# A nanobody on the surface of a DUF3892 domain

The surface this nanobody covers is a patch of strands, loops and a little helix on its target, a DUF3892 domain-containing protein from Caldimonas. Every structure and binding outcome here comes from computational prediction rather than measurement.

Target: MKEYEITCVTLAEGGTGHEHITHIGNLRGKWQLDLDTAISRIHQQLELFYTVDRHTGEHQYLRIVREEGKRPHLRVRAGGRWKDTLLELPPCNEHCALL

Starting binder: QVQLVESGGGLVQAGGSLRLSCAVSGRTSDIYVVGWFRQAPGKEREFVAGIYWAYGATYVADSAKGRFTISRDNAKNSVYLQMDSLKPEDTALYYCAASLRGLNKARRRASLYDYWGQGTQVTVSS

Co-folded model of the target and the binder:
Amino acid sequence: MKEYEITCVTLAEGGTGHEHITHIGNLRGKWQLDLDTAISRIHQQLELFYTVDRHTGEHQYLRIVREEGKRPHLRVRAGGRWKDTLLELPPCNEHCALL
Amino acid sequence: QVQLVESGGGLVQAGGSLRLSCAVSGRTSDIYVVGWFRQAPGKEREFVAGIYWAYGATYVADSAKGRFTISRDNAKNSVYLQMDSLKPEDTALYYCAASLRGLNKARRRASLYDYWGQGTQVTVSS
């Protein structure tokens, strides 16, 4: 199963929460994926996505979140807790090719 | 706590260049974003450029795109704003600021920055 580091996310216009993330990506790798594609690859057990804790170096994985009244979205889960890590990442930029 | 000290301001003719420095000290490992803001007399403070501390990603306001470059020297814990092709409308008091929060979309909002320097004046004469 392939694993990819996430270092950037794009949020929809006007949105500030995890449910408004439209793309995940990697600034150094110059790529991004739309959210539905990323969810599909996780669901099919083809790929995993993670962030790296900036203090410990721990790989912390993205999980699919299904909440009533919201579309499926992604969030980091580590140490038995949901984290706000994705919302702290920079936006992806024009150099990130849509895959 | 984080401290920020700006330097490098001054008087320059239109078309000239200046390099601003922001020395960052204290608990620098807690910083997510360092931004440069400017305020001209009678105007609100506006975002100029920002750099994500750990990731090195940089963002520049449309008014400064192609003219200003933000960078970081990790060894000195310093952030630089290289300002080229300066115009009289760039005249302002320039501040650096740091946020301890990740500011994806909100990086342009001055109210979300936790620490501020005292500013350095840039004056561009015609």
């Amino acid at each position: 199963m392939k694993e990819y580091e996430i270092t950037c996310v794009t949020l929809a216009e006007g949105g500030t929460g995890h449910e408004h993330i439209t793309h995940i990506g990697n600034l150094r790798g110059k790529w991004q994926l739309d959210l539905d594609t990323a969810i599909s690859r996780i669901h099919q057990q083809l790929e995993l996505f993670y962030t790296v804790d900036r203090h410990t170096g721990e790989h912390q994985y993205l999980r699919i979140v299904r909440e009533e009244g919201k579309r499926p979205h992604l969030r980091v889960r580590a140490g038995g807790r949901w984290k706000d890590t994705l919302l702290e990442l920079p936006p992806c930029n024009e150099h990130c090719a849509l895959l | 706590q984080v401290q920020l000290v700006e330097s490098g301001g001054g008087l320059v003719q239109a078309g000239g260049s200046l390099r601003l420095s922001c020395a960052v000290s204290g608990r620098t490992s807690d910083i997510y974003v360092v931004g440069w803001f400017r305020q001209a007399p009678g105007k609100e403070r506006e975002f100029v450029a920002g750099i994500y501390w750990a990731y090195g990603a940089t963002y520049v306001a449309d008014s400064a795109k192609g003219r200003f470059t933000i960078s970081r020297d990790n060894a000195k814990n310093s952030v630089y704003l290289q300002m080229d092709s300066l115009k009289p409308e760039d005249t302002a008091l320039y501040y650096c600021a740091a946020s301890l929060r990740g500011l994806n979309k909100a990086r342009r909002r001055a109210s979300l920055y936790d620490y501020w320097g005292q500013g350095t004046q840039v004056t561009v004469s015609s």

Numbering is sequential along each chain, not by an antibody scheme. At the start, the binder's CDR1 loop meets target R54 and E88, CDR2 lies against target L89, P90 and P91, and CDR3 hydrogen-bonds to the target backbone. Each mutant is made from, and compared with, the best binder so far, called the baseline.

## The CDR2 and CDR3 loops

Problem. Does W to V at position 53 strengthen predicted binding?

Solution. Yes, predicted binding strengthens, and V53 joins the baseline. Neither side chain at this CDR2 position keeps a steady hold on the target, so the contacts do not explain the gain.

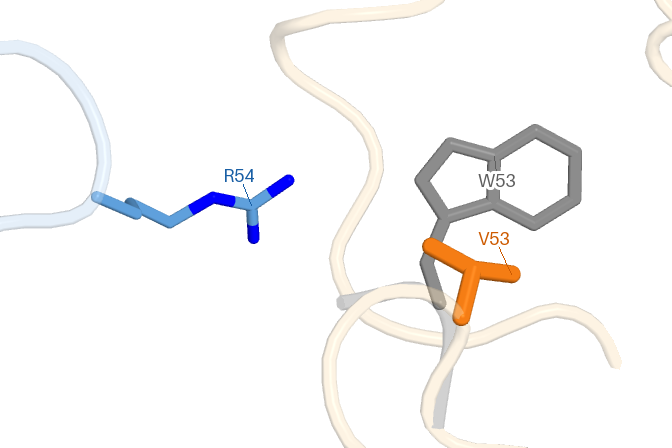
W to V at position 53, with the old side chain in gray, the new one in orange and target R54 in blue. Each close-up shows one of several predicted models, with close polar atoms joined by dashes; the text goes by what most predictions agree on, which may be fewer bonds.

Problem. Does the mutant with Y to L at position 59 and R to G at position 108 lose predicted affinity?

Solution. Yes, predicted affinity is lost. Neither binder Y59 in CDR2 nor R108 in CDR3 touches the target consistently in this baseline, yet the mutant cannot be placed reliably. The contacts offer no explanation, and either edit could be responsible.

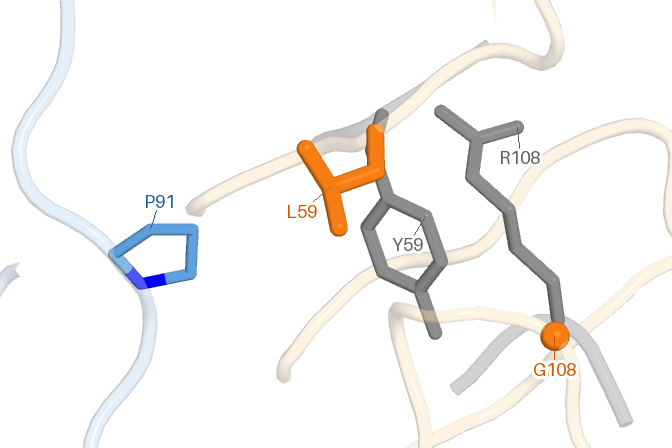
Y to L at position 59 and R to G at position 108, with target P91.

Problem. I'm deciding whether to order K to P at position 105. Is it expected to bind better or worse than the baseline?

Solution. Far worse; predicted binding drops sharply. Binder K105 in CDR3 rests on target L11 and hydrogen-bonds to the backbone of target A12, while the mutant has no dependable pose. Proline cannot donate a hydrogen bond, which may matter in this baseline.

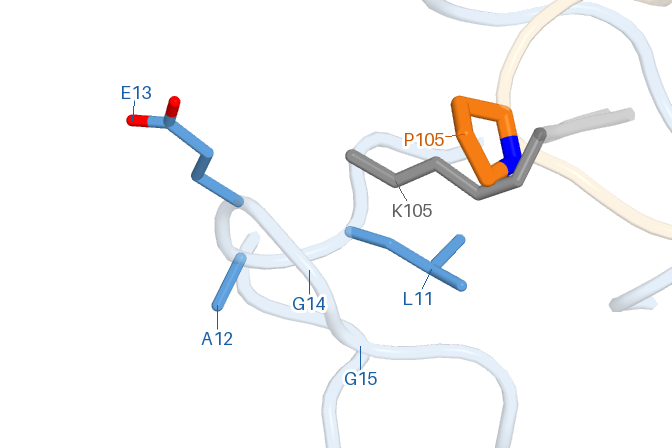
K to P at position 105, with target L11 through G15.

## Around target R54, E88 and the proline pair

Problem. Does Y to L at position 32 strengthen predicted binding?

Solution. No, predicted binding gets much weaker. Binder Y32 in CDR1 lies against target R54, and with leucine no convincing complex emerges. An aromatic ring offers arginine a broad, flat face, and this baseline may rely on that support.

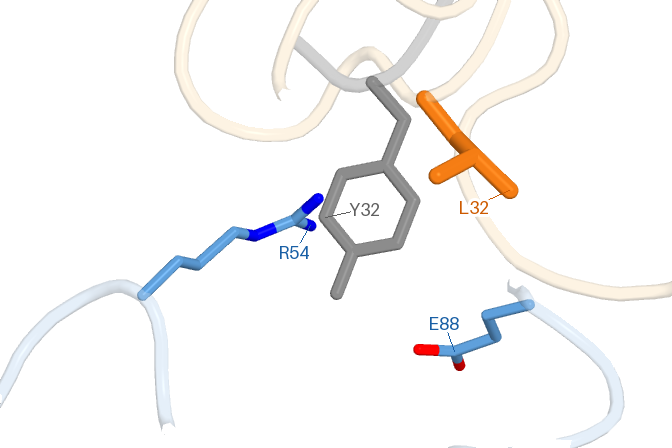
Y to L at position 32, with target R54 and E88.

Problem. Does the mutant with R to I at position 107 lose predicted affinity?

Solution. No, predicted affinity is preserved, and the baseline stays. Binder R107 in CDR3 only grazes target P91 and isoleucine makes no lasting contact, so there seems little to lose.

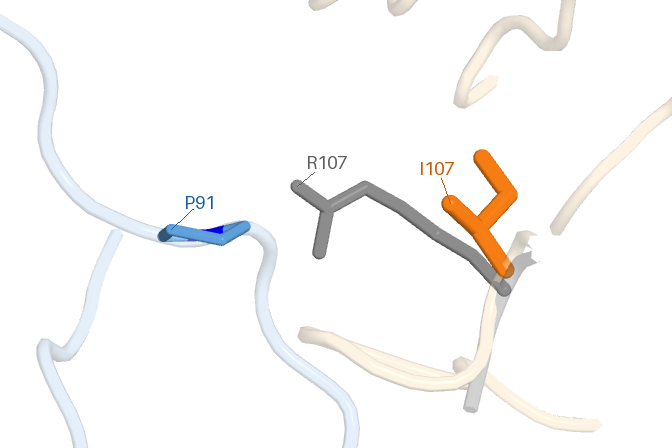
R to I at position 107, with target P91.

Problem. I'm considering L to K at position 103. Is it expected to bind better or worse?

Solution. Far worse; predicted binding falls steeply. Binder L103 in CDR3 merely brushes target E88, yet the lysine mutant has no reliable placement. So faint a contact does not explain the loss; leucine may instead help shape its own loop.

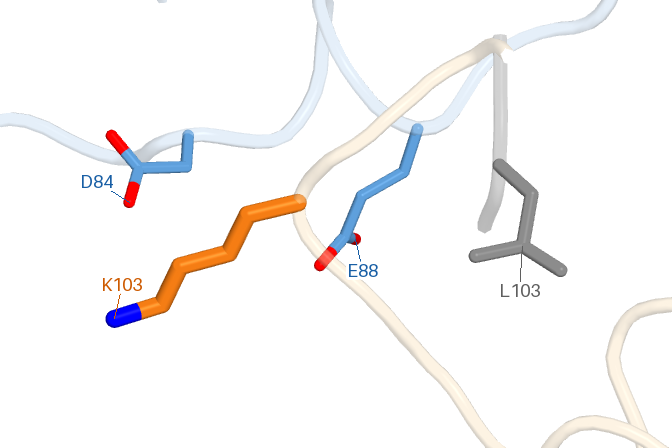
L to K at position 103, laid onto the baseline's pose, with target D84 and E88.

Problem. Does Y to E at position 32 strengthen predicted binding?

Solution. No, predicted binding gets far weaker. The binder ring that rests on target R54 is gone, and the pose becomes uncertain. Glutamate could in principle pair with arginine, but charge apparently cannot replace the packing here.

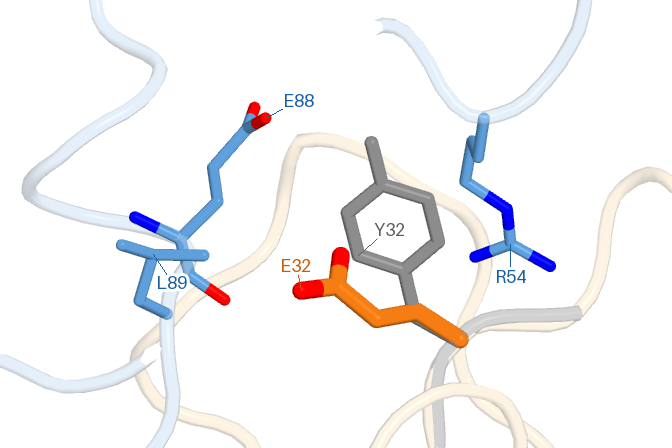
Y to E at position 32, laid onto the baseline's pose, with target R54, E88 and L89.

Problem. Does the mutant with L to I at position 103 lose predicted affinity?

Solution. Yes, predicted affinity is lost. Leucine's light touch on target E88 gives way to an unsettled pose. Isoleucine keeps the size and hydrophobicity but branches closer to the backbone, suggesting that shape matters too.

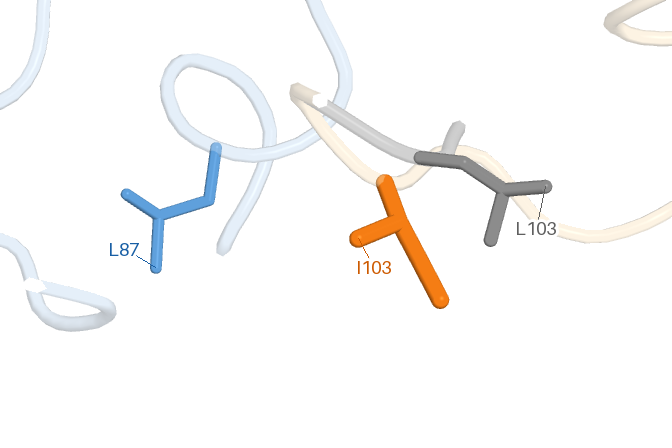
L to I at position 103, with target L87.

Problem. Suppose I order Y to R at position 52. Should I expect better or worse binding?

Solution. Far worse; predicted binding drops heavily. Binder Y52 in CDR2 sits against target P90, whereas the mutant finds no clear pose. Aromatic rings stack well on proline, and a flexible, charged arginine is probably a poor substitute.

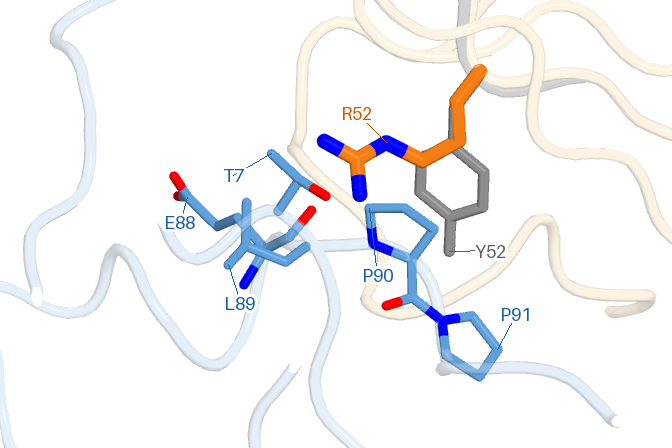
Y to R at position 52, laid onto the baseline's pose, with target T7 and E88 through P91.

Problem. Does I to F at position 31 strengthen predicted binding?

Solution. No, predicted binding stays about the same, and the baseline keeps I31. Both versions of this CDR1 residue hydrogen-bond to target R54 through their backbone, which likely explains the tolerance. Binder Y59 also gains contact with target P90, without evident benefit.

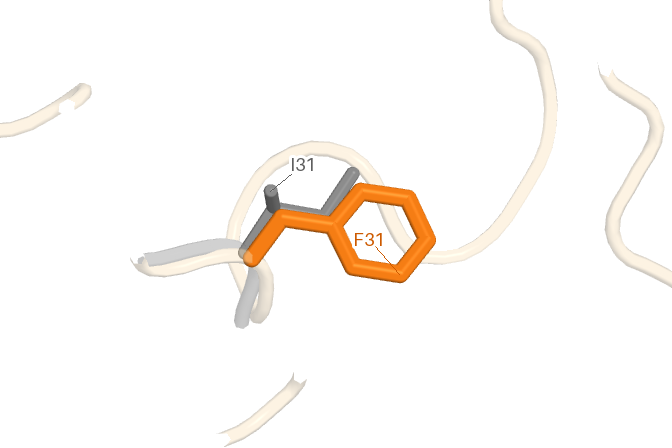
I to F at position 31, with no target residue close enough to be drawn.

## Across the three binding loops

Problem. Does the mutant with A to Q at position 54 and R to H at position 107 lose predicted affinity?

Solution. No, it gains predicted affinity, and both edits enter the baseline. Binder A54 in CDR2 hardly reaches target R28, but the longer, polar glutamine hydrogen-bonds to the backbone of target V52 and leans on target R54. Binder H107 just skims target P91, as arginine does. The contacts point toward glutamine, though this mutant cannot separate the two edits.

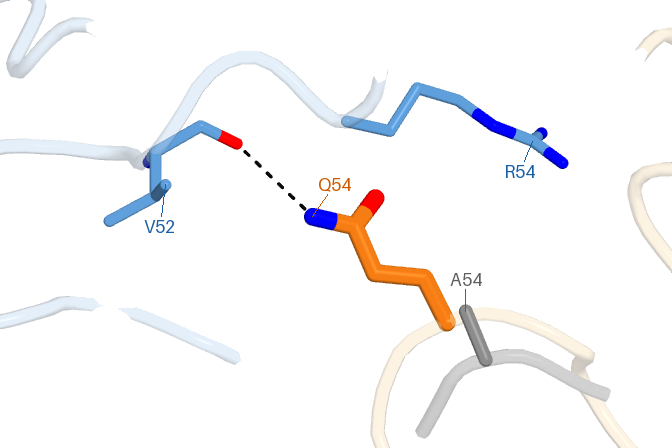
A to Q at position 54, with target V52 and R54.

Problem. I'm weighing Y to L at position 32 together with K to P at position 105. Is this mutant expected to bind better or worse?

Solution. Better; predicted binding improves, and both edits are carried forward. Binder L32 still presses on target R54 and E88, without tyrosine's hydrogen bond to the latter. Binder P105 gives up lysine's packing on target L11 and its bonds to the backbone of target L11 and A12, only brushing target G15. Elsewhere, binder Y52 picks up target L89, and binder N104 loses target L11.

These contacts do not readily explain a gain, and each edit alone does great harm to the earlier baseline. Perhaps binder Q54 and H107 now provide enough support, or perhaps the two edits help each other.

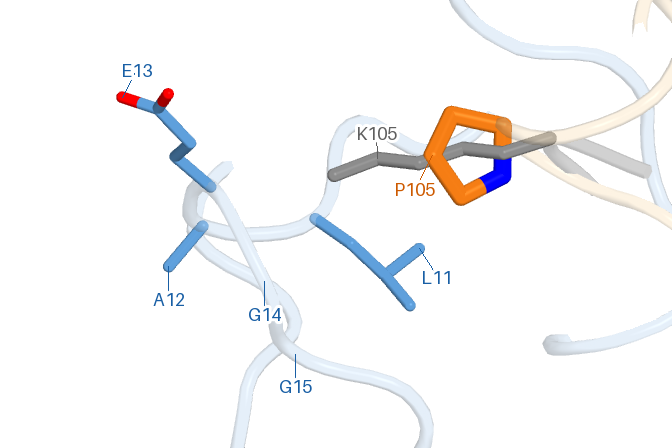
K to P at position 105, with target L11 through G15.

Problem. Does G to D at position 56 strengthen predicted binding?

Solution. Yes, predicted binding strengthens, and D56 joins the baseline. Neither residue makes a persistent target contact, so the cause is unclear. Replacing flexible glycine might steady CDR2.

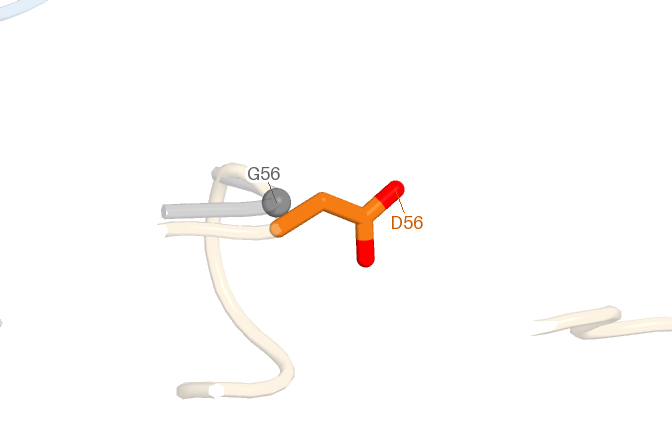
G to D at position 56, with no target residue near enough to be drawn.

Problem. Does the mutant with Q to G at position 54 and A to S at position 57 lose predicted affinity?

Solution. Yes, much predicted affinity is lost. Glycine abandons target V52 and R54, while serine keeps alanine's contact with target P90. Binder Y55 trades its hydrogen bond to target E5 for packing against target L89 and P90, and binder Y59 and H107 lose their packing on target P90 and P91, respectively. Losing glutamine plausibly unsettles CDR2, but serine may contribute.

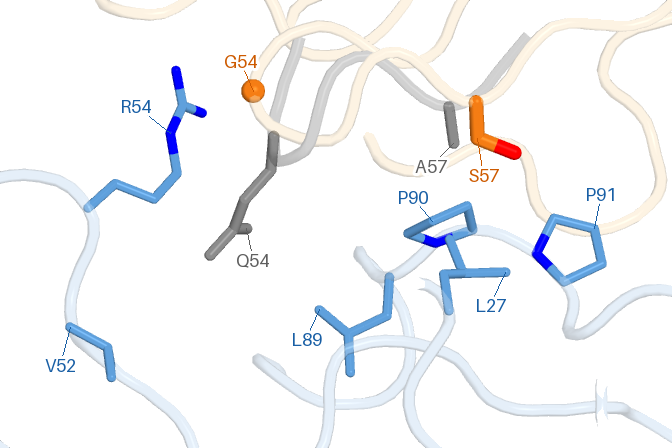
Q to G at position 54 and A to S at position 57, with target residues including V52, R54 and P90.

Problem. I'm deciding whether to order G to V at position 102. Is it expected to bind better or worse?

Solution. Neither; predicted binding is about the same, and the baseline keeps G102. This CDR3 glycine lightly touches target L87 and E88, while valine settles against target L87. Binder K65 also gains a salt bridge with target E94. Added contacts need not bring a net gain.

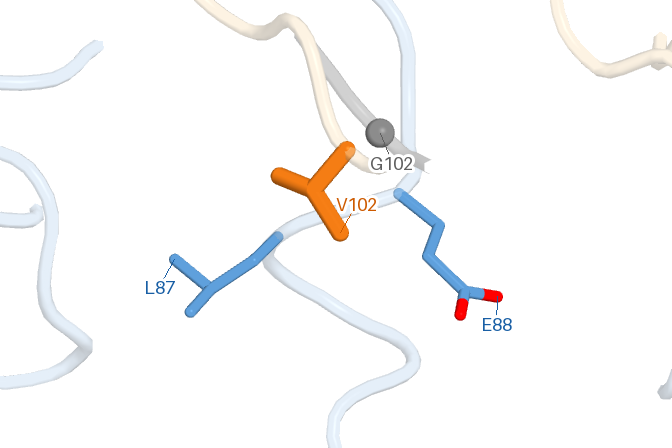
G to V at position 102, with target L87 and E88.

Problem. Do S to P at position 29 and Y to D at position 52 together strengthen predicted binding?

Solution. No, predicted binding gets much weaker. In the baseline, the backbone of binder S29 in CDR1 hydrogen-bonds to target R54, and binder Y52 covers target L89, P90 and P91. The mutant has no trustworthy pose. Proline may distort CDR1 and aspartate may suit the nonpolar patch poorly, but neither effect is isolated.

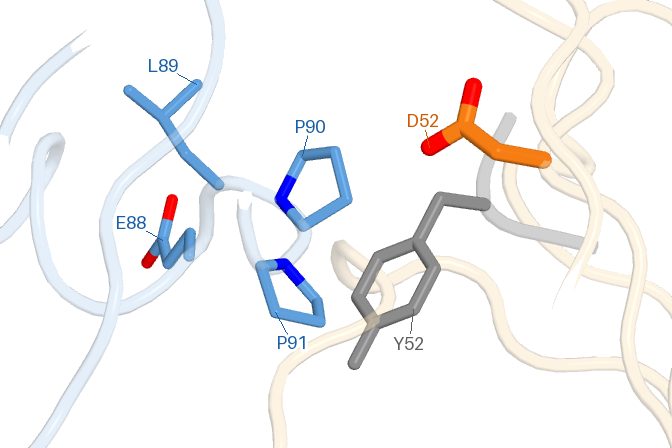
Y to D at position 52, with target E88 through P91.

Problem. Does the mutant with Q to A at position 54 and H to R at position 107 lose predicted affinity?

Solution. Yes, predicted affinity falls greatly. Binder Q54 holds target V52 and R54, and binder H107 now rests on target P91. Restoring the starting residues leaves the placement uncertain, suggesting that the baseline depends on one or both.

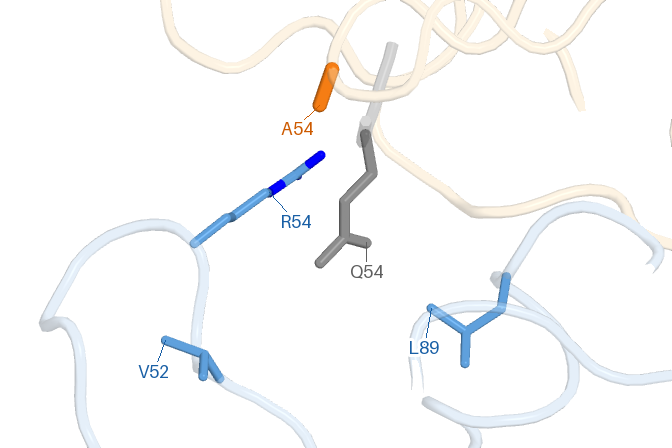
Q to A at position 54, with target V52, R54 and L89.

## The whole interface

The best design carries L32, V53, Q54, D56, P105 and H107. It is predicted to bind far better than the starting binder, with moderate confidence in the modelled interface.

Final binder: QVQLVESGGGLVQAGGSLRLSCAVSGRTSDILVVGWFRQAPGKEREFVAGIYVQYDATYVADSAKGRFTISRDNAKNSVYLQMDSLKPEDTALYYCAASLRGLNPAHRRASLYDYWGQGTQVTVSS

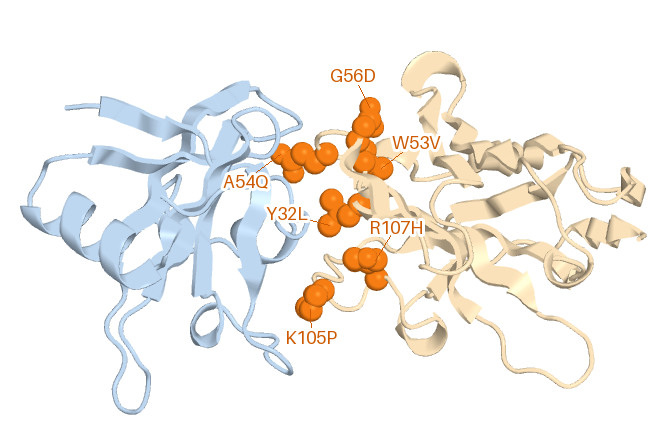
The final complex, with the target in pale blue, the binder in pale orange and the side chains that differ from the start as orange spheres.

The predictions favor aromatic cover for target L89, P90 and P91, supplied by binder Y52 and Y59, with small A57 alongside. They also favor binder Q54 and H107 as a pair, the amide reaching the backbone of target V52 and the ring meeting target P91. Target R54 is held by the backbone of binder residues 29 and 31 and the side chains of binder L32 and Q54. Binder N104 hydrogen-bonds to the backbone of target V9, L89 and P90, and binder Y55 to target E5, though no mutant tests either.

On the binder, the predictions also prefer V53, D56 and L103, despite little or no direct contact. They argue against R52, E32, and K or I at position 103, and against the paired edits that shrink Q54 or put aspartate at position 52. They favor binder L32 and P105 only as tested together, with Q54 and H107 already in place.